The binder covers a patch of a lipoyl-binding domain-containing protein from Betaproteobacteria, where short strands and their connecting loops lie beside a small helical stretch. The surface mixes hydrophobic side chains, acidic groups and exposed backbone.

Target sequence: MNNDKLLLTKDHIWIKPLEGNHIQVGVSDYAQDLLGDIVFIELKENEQISSGDPFGVIESVKTASDLVSPCDLKITRINSELLDNLTDVNDRPYESWICEVEALSSYETMSIDEYEKLVG

Starting binder sequence: SYNLKQFSLEELLLLRGFLKNVHMFAKKAKSKKEVKKIVKKQKIQFKKLNKSGNKEIEELFAEVVEHFAETGNFEELEKVIELVSKRIEELENQ

The binder's first helix lies across the target's Val39, Phe40, Glu59, Val61 and Leu83, while its second reaches the target's Asp37 and Asp84. All structures and binding outcomes here are computational estimates, and none has been measured. Every mutation is in the binder, and each mutant is built from and compared with the template, the best design so far.

## Positions 10, 42 and 45

Suppose the binder has arginine in place of Glu10, histidine in place of Gln42 and methionine in place of Gln45. Is that an upgrade? No, a large predicted downgrade. The original residues only graze the target's Val61, Asp84 and Asn85, respectively, and the mutant cannot be placed reliably. Such light contacts do not explain the loss, and no single mutation can be blamed. The template stays.

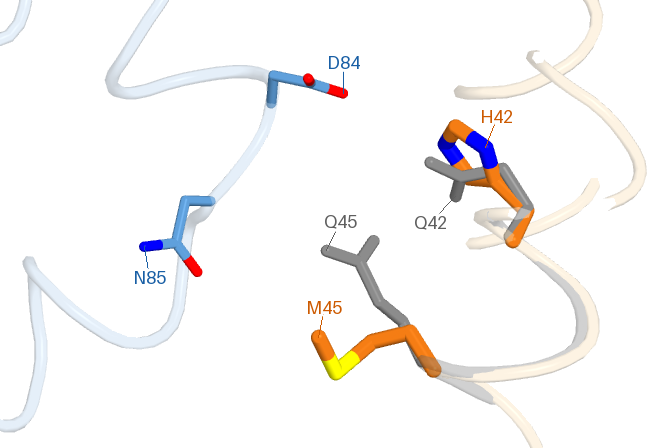
Methionine in place of Gln45 and histidine in place of Gln42, overlaid on the earlier pose near Asp84 and Asn85, with old side chains gray, new ones orange and target residues blue. Here and below, any dashes link polar atoms that lie close in one sampled model; the text counts only contacts that most of the models share.

## Position 24

Is tyrosine in place of Met24, on the first helix, likely to strengthen binding? Yes, the prediction is plainly better. Methionine rests against the target's Phe40, whereas tyrosine lies against Leu83, and the binder's Phe25 gains contact with the target's Asp84. A broad ring may cover this hydrophobic area better than a flexible chain. This mutant becomes the template.

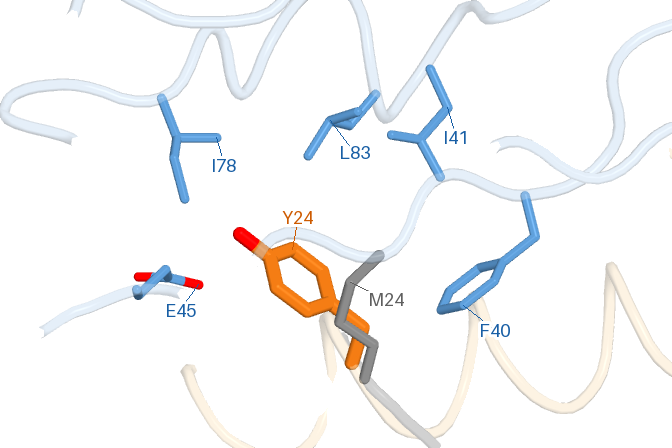
Tyrosine in place of Met24, near the target's Phe40 and Leu83.

## Position 21

Glutamine in place of Asn21: good idea or bad idea? Bad idea here, as predicted binding drops sharply. Asparagine hydrogen-bonds to the backbone of the target's Val39, while the mutant has no dependable placement. Glutamine carries the same amide one carbon farther out, which may be too long for this particular arrangement. Asn21 stays.

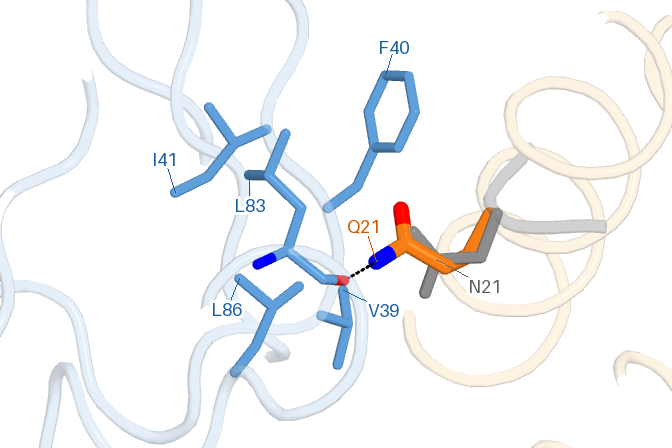
Glutamine in place of Asn21, near the target's Val39, Phe40 and Leu83.

## Position 25

Would glutamine in place of Phe25 be an upgrade? Yes, a large one in the model. Phenylalanine leans on the target's Leu83 and Asp84. Glutamine keeps contact with Leu83 and hydrogen-bonds to its backbone, suggesting that this partly polar edge suits an amide better than a ring.

The binder's Asn21 also switches its backbone bond from Val39 to Leu83, and Tyr24 reaches the target's Phe40 and Glu42. Although the binder's Leu13 leaves Lys62 and Arg16 loses its salt bridge to Glu59, this mutant is the new template.

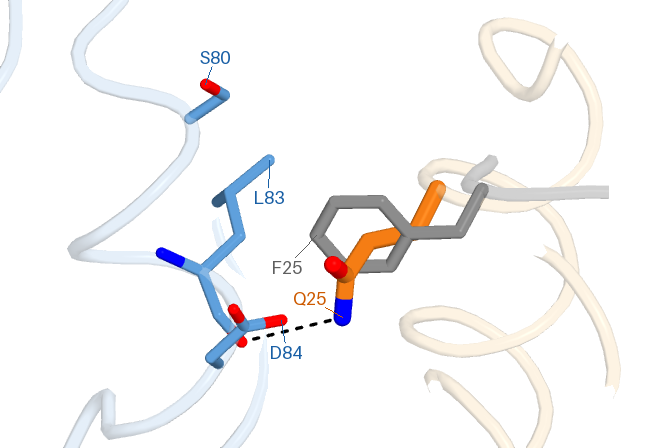
Glutamine in place of Phe25, beside the target's Ser80, Leu83 and Asp84.

## Positions 13, 18 and 21

Are phenylalanine in place of Leu13, serine in place of Phe18 and glutamine in place of Asn21 likely to strengthen binding together? Yes, predicted binding plainly improves. Leu13 only brushes the target's Val61, but phenylalanine spreads over Val61, Lys62 and Thr63. Ser18 gives up its predecessor's contact with Val39. Gln21 keeps the bond to Leu83's backbone and adds packing against Phe40.

The binder repositions, with salt bridges forming from its Arg16 to Glu59 and its Lys28 to Asp84. Its Tyr24 leaves the target's Glu42 and Leu43, and Gln25 loses its bond to Leu83. No mutation earns individual credit, but Gln21, harmful earlier, is accommodated in this setting. All three enter the template.

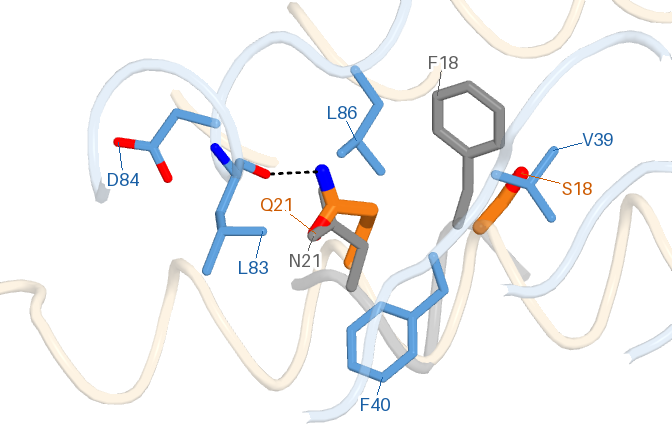
Glutamine in place of Asn21 and serine in place of Phe18, near the target's Val39, Phe40 and Leu83.

## Position 51

Tyrosine in place of Lys51, in a loop: good idea or bad idea? Neither, as predicted binding holds steady. Lysine now only skims the target's Asp37, and tyrosine hydrogen-bonds to it. Meanwhile the binder's Leu49 takes over from Leu14 against the target's Val61. An exposed hydrogen bond competes with water and may add little. The template keeps Lys51.

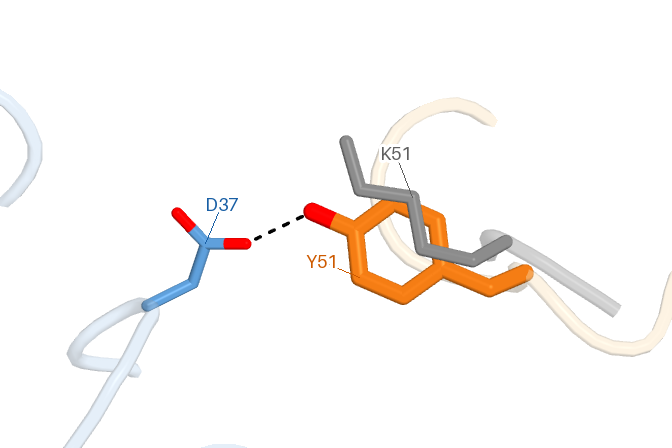
Tyrosine in place of Lys51, beside the target's Asp37.

## Positions 14, 20 and 21

Suppose the binder takes threonine in place of Leu14, valine in place of Lys20 and phenylalanine in place of Gln21. Is that an upgrade? No, a large computed downgrade, with no trustworthy placement. In the template, Leu14 meets the target's Val61, Lys20 lies against Phe40 and forms a salt bridge with Glu59, and Gln21 bonds to Leu83's backbone. Valine has no charge and phenylalanine no hydrogen-bonding side chain, so lost polar anchors may contribute, though the effects cannot be separated. None is kept.

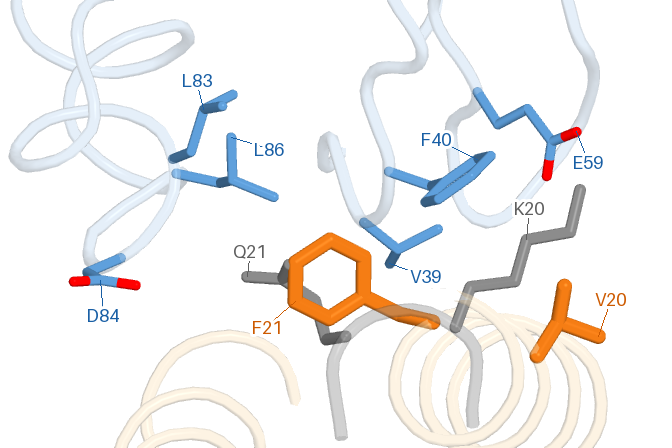
Phenylalanine in place of Gln21 and valine in place of Lys20, near the target's Phe40, Glu59 and Leu83.

## Positions 14, 25 and 49

Are valine in place of Leu14, tyrosine in place of Gln25 and isoleucine in place of Leu49 likely to strengthen binding? No, they are predicted to weaken it greatly. The shorter Val14 loosens contact with the target's Val61. Tyr25 rests on Leu83 but lacks the bond that Gln25 now makes to Asp84's backbone. On the second helix, residue 49 moves from the target's Asp37 to Val39.

The binder settles differently, bringing its Glu10 near the like-charged Asp37, breaking Arg16's salt bridge and pulling Phe13 off Lys62 and Thr63. Any of these could contribute. The template is unchanged.

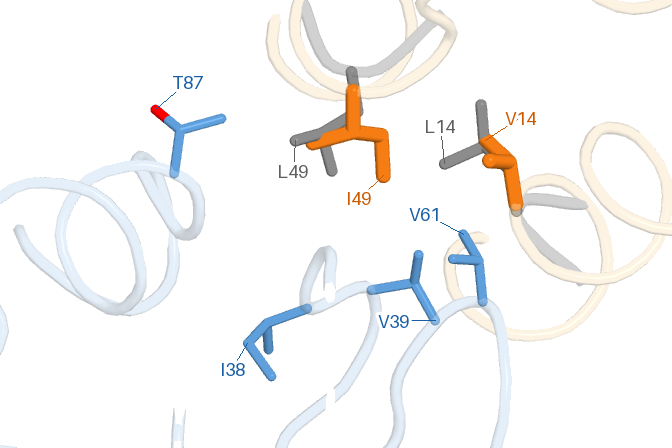
Isoleucine in place of Leu49 and valine in place of Leu14, with the old binder overlaid on the new pose near the target's Val39 and Val61.

## Position 17

Proline in place of Gly17: good idea or bad idea? Bad idea, since modelled binding plainly drops. Glycine sits lightly against the target's Val39, Phe40 and Glu59. Proline presses on Val39 and the binder shifts, with Gln21 trading its bond to Leu83's backbone for one to Ile41's and Phe13 leaving Lys62 and Thr63. Added bulk probably disturbs a close fit, and proline can also strain a helix. Gly17 stays.

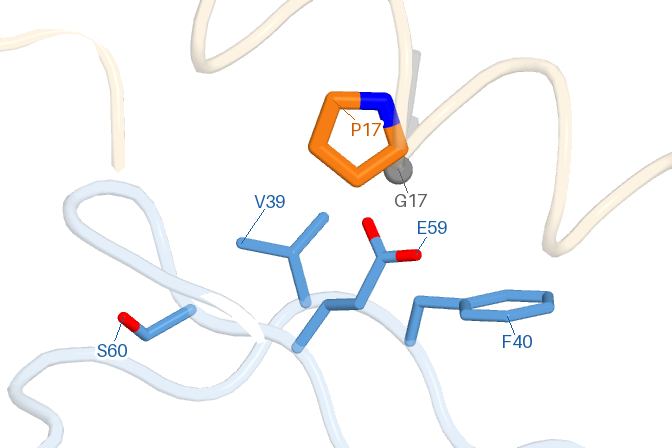
Proline in place of Gly17, facing the target's Val39, Phe40 and Glu59.

## Position 17 again

Would aspartate in place of Gly17 be an upgrade? No, the predicted downgrade is large. Where glycine hardly makes contact, aspartate pushes against the target's Val39 and Phe40 and brings negative charge close to Glu59. The binder moves again, its Phe13 losing Lys62 and Thr63 and its Leu14 sliding from Val61 to Val39. Repulsion probably compounds the crowding, and the template retains glycine.

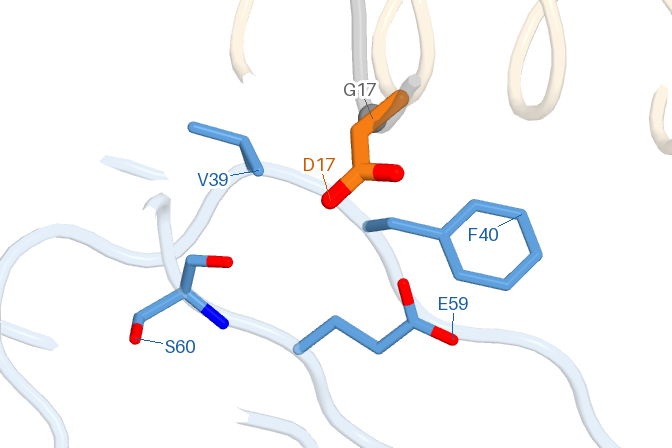
Aspartate in place of Gly17, facing the target's Val39, Phe40 and Glu59.

## Position 24 again

Is phenylalanine in place of Tyr24 likely to strengthen binding? No, the prediction is neutral. Both rings nestle against the target's Phe40 and Leu83, suggesting that the ring does the work and the hydroxyl is dispensable in this pose. Tyr24 remains.

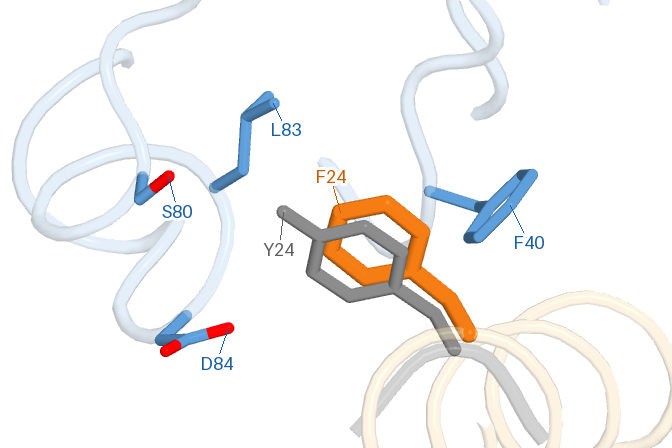
Phenylalanine in place of Tyr24, beside the target's Phe40 and Leu83.

## Position 5

Glutamate in place of Lys5: good idea or bad idea? Neither, really, as expected binding stays about level. Neither residue makes lasting contact with the target from this loop, so the reversed charge probably has little to act on. The template stands.

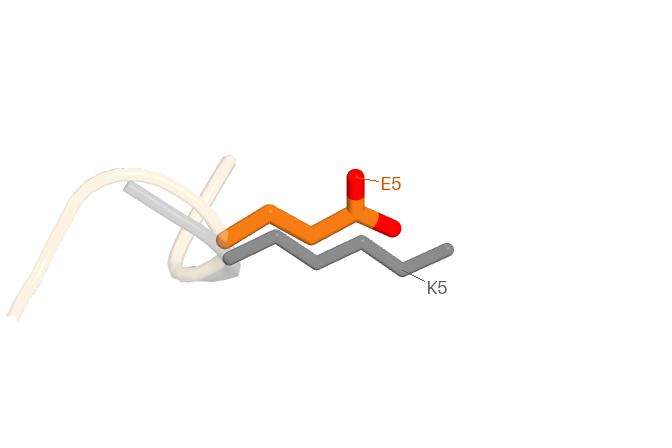
Glutamate in place of Lys5, with no target residue close enough to be drawn.

## Position 42

Suppose the second helix has asparagine in place of Gln42. Is that an upgrade? No, more of a wash in the model. Neither amide consistently reaches the target, so shortening the side chain appears to cost and gain little. Gln42 stays.

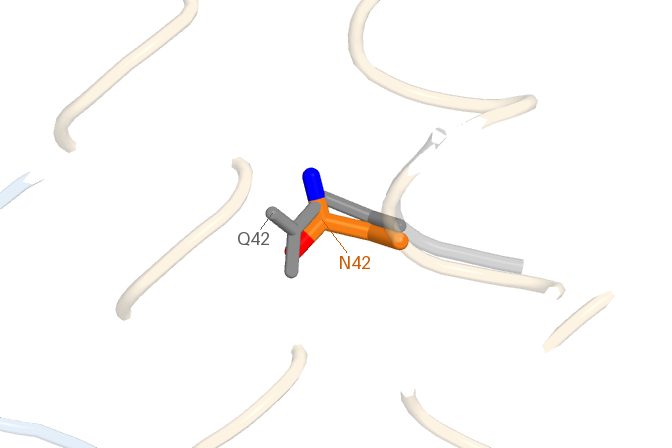
Asparagine in place of Gln42, with no target residue near enough to show.

## Position 13

Is asparagine in place of Phe13 likely to strengthen binding? No, predicted binding is about the same. Phenylalanine covers the target's Val61, Lys62 and Thr63. Asparagine still touches Val61 and hydrogen-bonds to the backbone of Val61 and Lys62. Polar bonds apparently make up for the lost ring, so this loop seems to accept either approach. The template keeps Phe13.

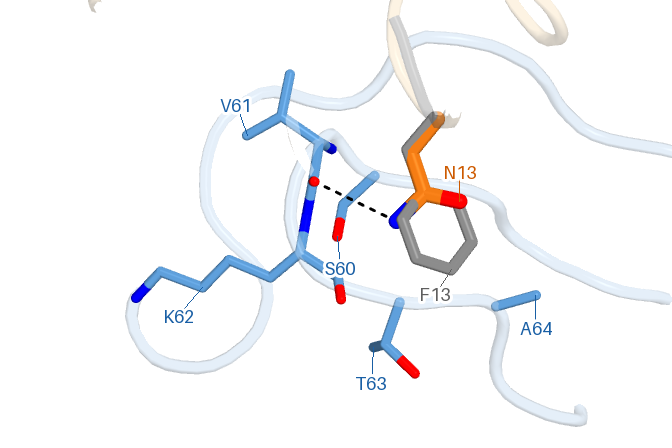
Asparagine in place of Phe13, beside the target's Val61, Lys62 and Thr63.

## Positions 13, 17 and 44

Arginine in place of Phe13, alanine in place of Gly17 and glutamate in place of Ile44: good idea or bad idea? Bad idea, with a steep fall in predicted binding. Arg13 bonds to the backbone of the target's Lys62 and touches Thr63, but loses Val61, as does the binder's Leu14. Ala17 presses on the target's Val39 and Glu59, while position 44 has no stable target contact before or after. Crowding at 17 would fit the proline and aspartate results, but this mutant cannot isolate it. The template is kept.

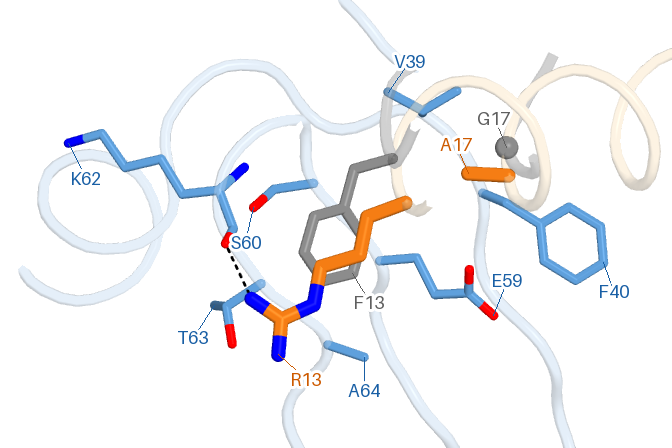
Arginine in place of Phe13 and alanine in place of Gly17, near the target's Val39, Glu59, Lys62 and Thr63.

## Position 21 again

Would leucine in place of Gln21 be an upgrade? No, a large predicted downgrade. Both side chains lie against the target's Phe40, but leucine cannot make glutamine's hydrogen bond to the backbone of Leu83. That bond therefore seems important in this pose, and Gln21 stays.

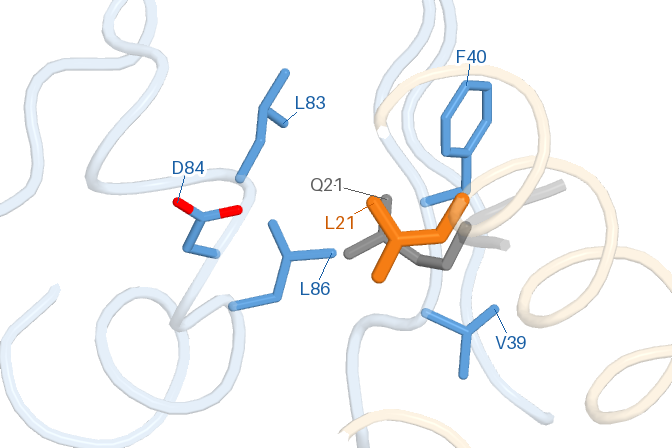
Leucine in place of Gln21, near the target's Phe40 and Leu83.

## What this target wants

The best design carries Phe13, Ser18, Gln21, Tyr24 and Gln25. It has a confidently modelled interface and is predicted to bind far better than the starting binder.

Final binder sequence: SYNLKQFSLEELFLLRGSLKQVHYQAKKAKSKKEVKKIVKKQKIQFKKLNKSGNKEIEELFAEVVEHFAETGNFEELEKVIELVSKRIEELENQ

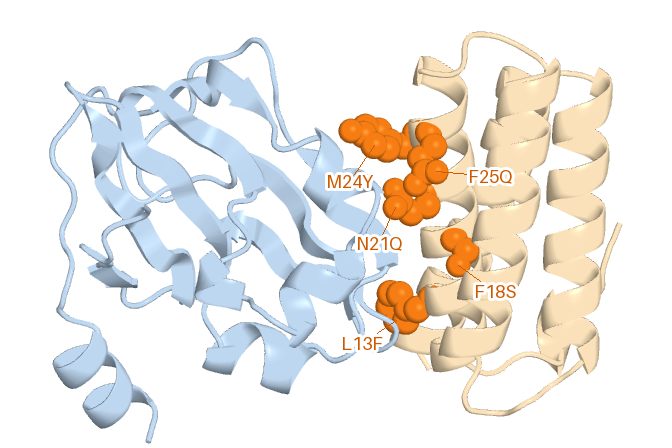
The final complex, with the target pale blue, the binder pale orange and side chains that differ from the start as orange spheres.

The predictions favor an interface carried mainly by the binder's first helix. It needs an aromatic ring at 24 against the target's Phe40 and Leu83, flanked by amides at 21 and 25 that reach the backbone of Leu83 and Asp84. The suitable amide length at 21 depends on the surrounding residues. Glycine at 17 appears to allow a close approach, while position 13 accepts phenylalanine or asparagine against the target's Val61 loop.

The favored design also keeps Leu14 against the target's Val61 and Leu49 against Asp37, and pairs Arg16 and Lys20 with Glu59 and Lys28 with Asp84, although none of these binder residues is tested alone. The single mutations at binder positions 5, 42 and 51 offer no clear gain. The predictions argue against added bulk or negative charge at 17, and against hydrophobic side chains at 21 or 25 that give up hydrogen bonds to the target's backbone.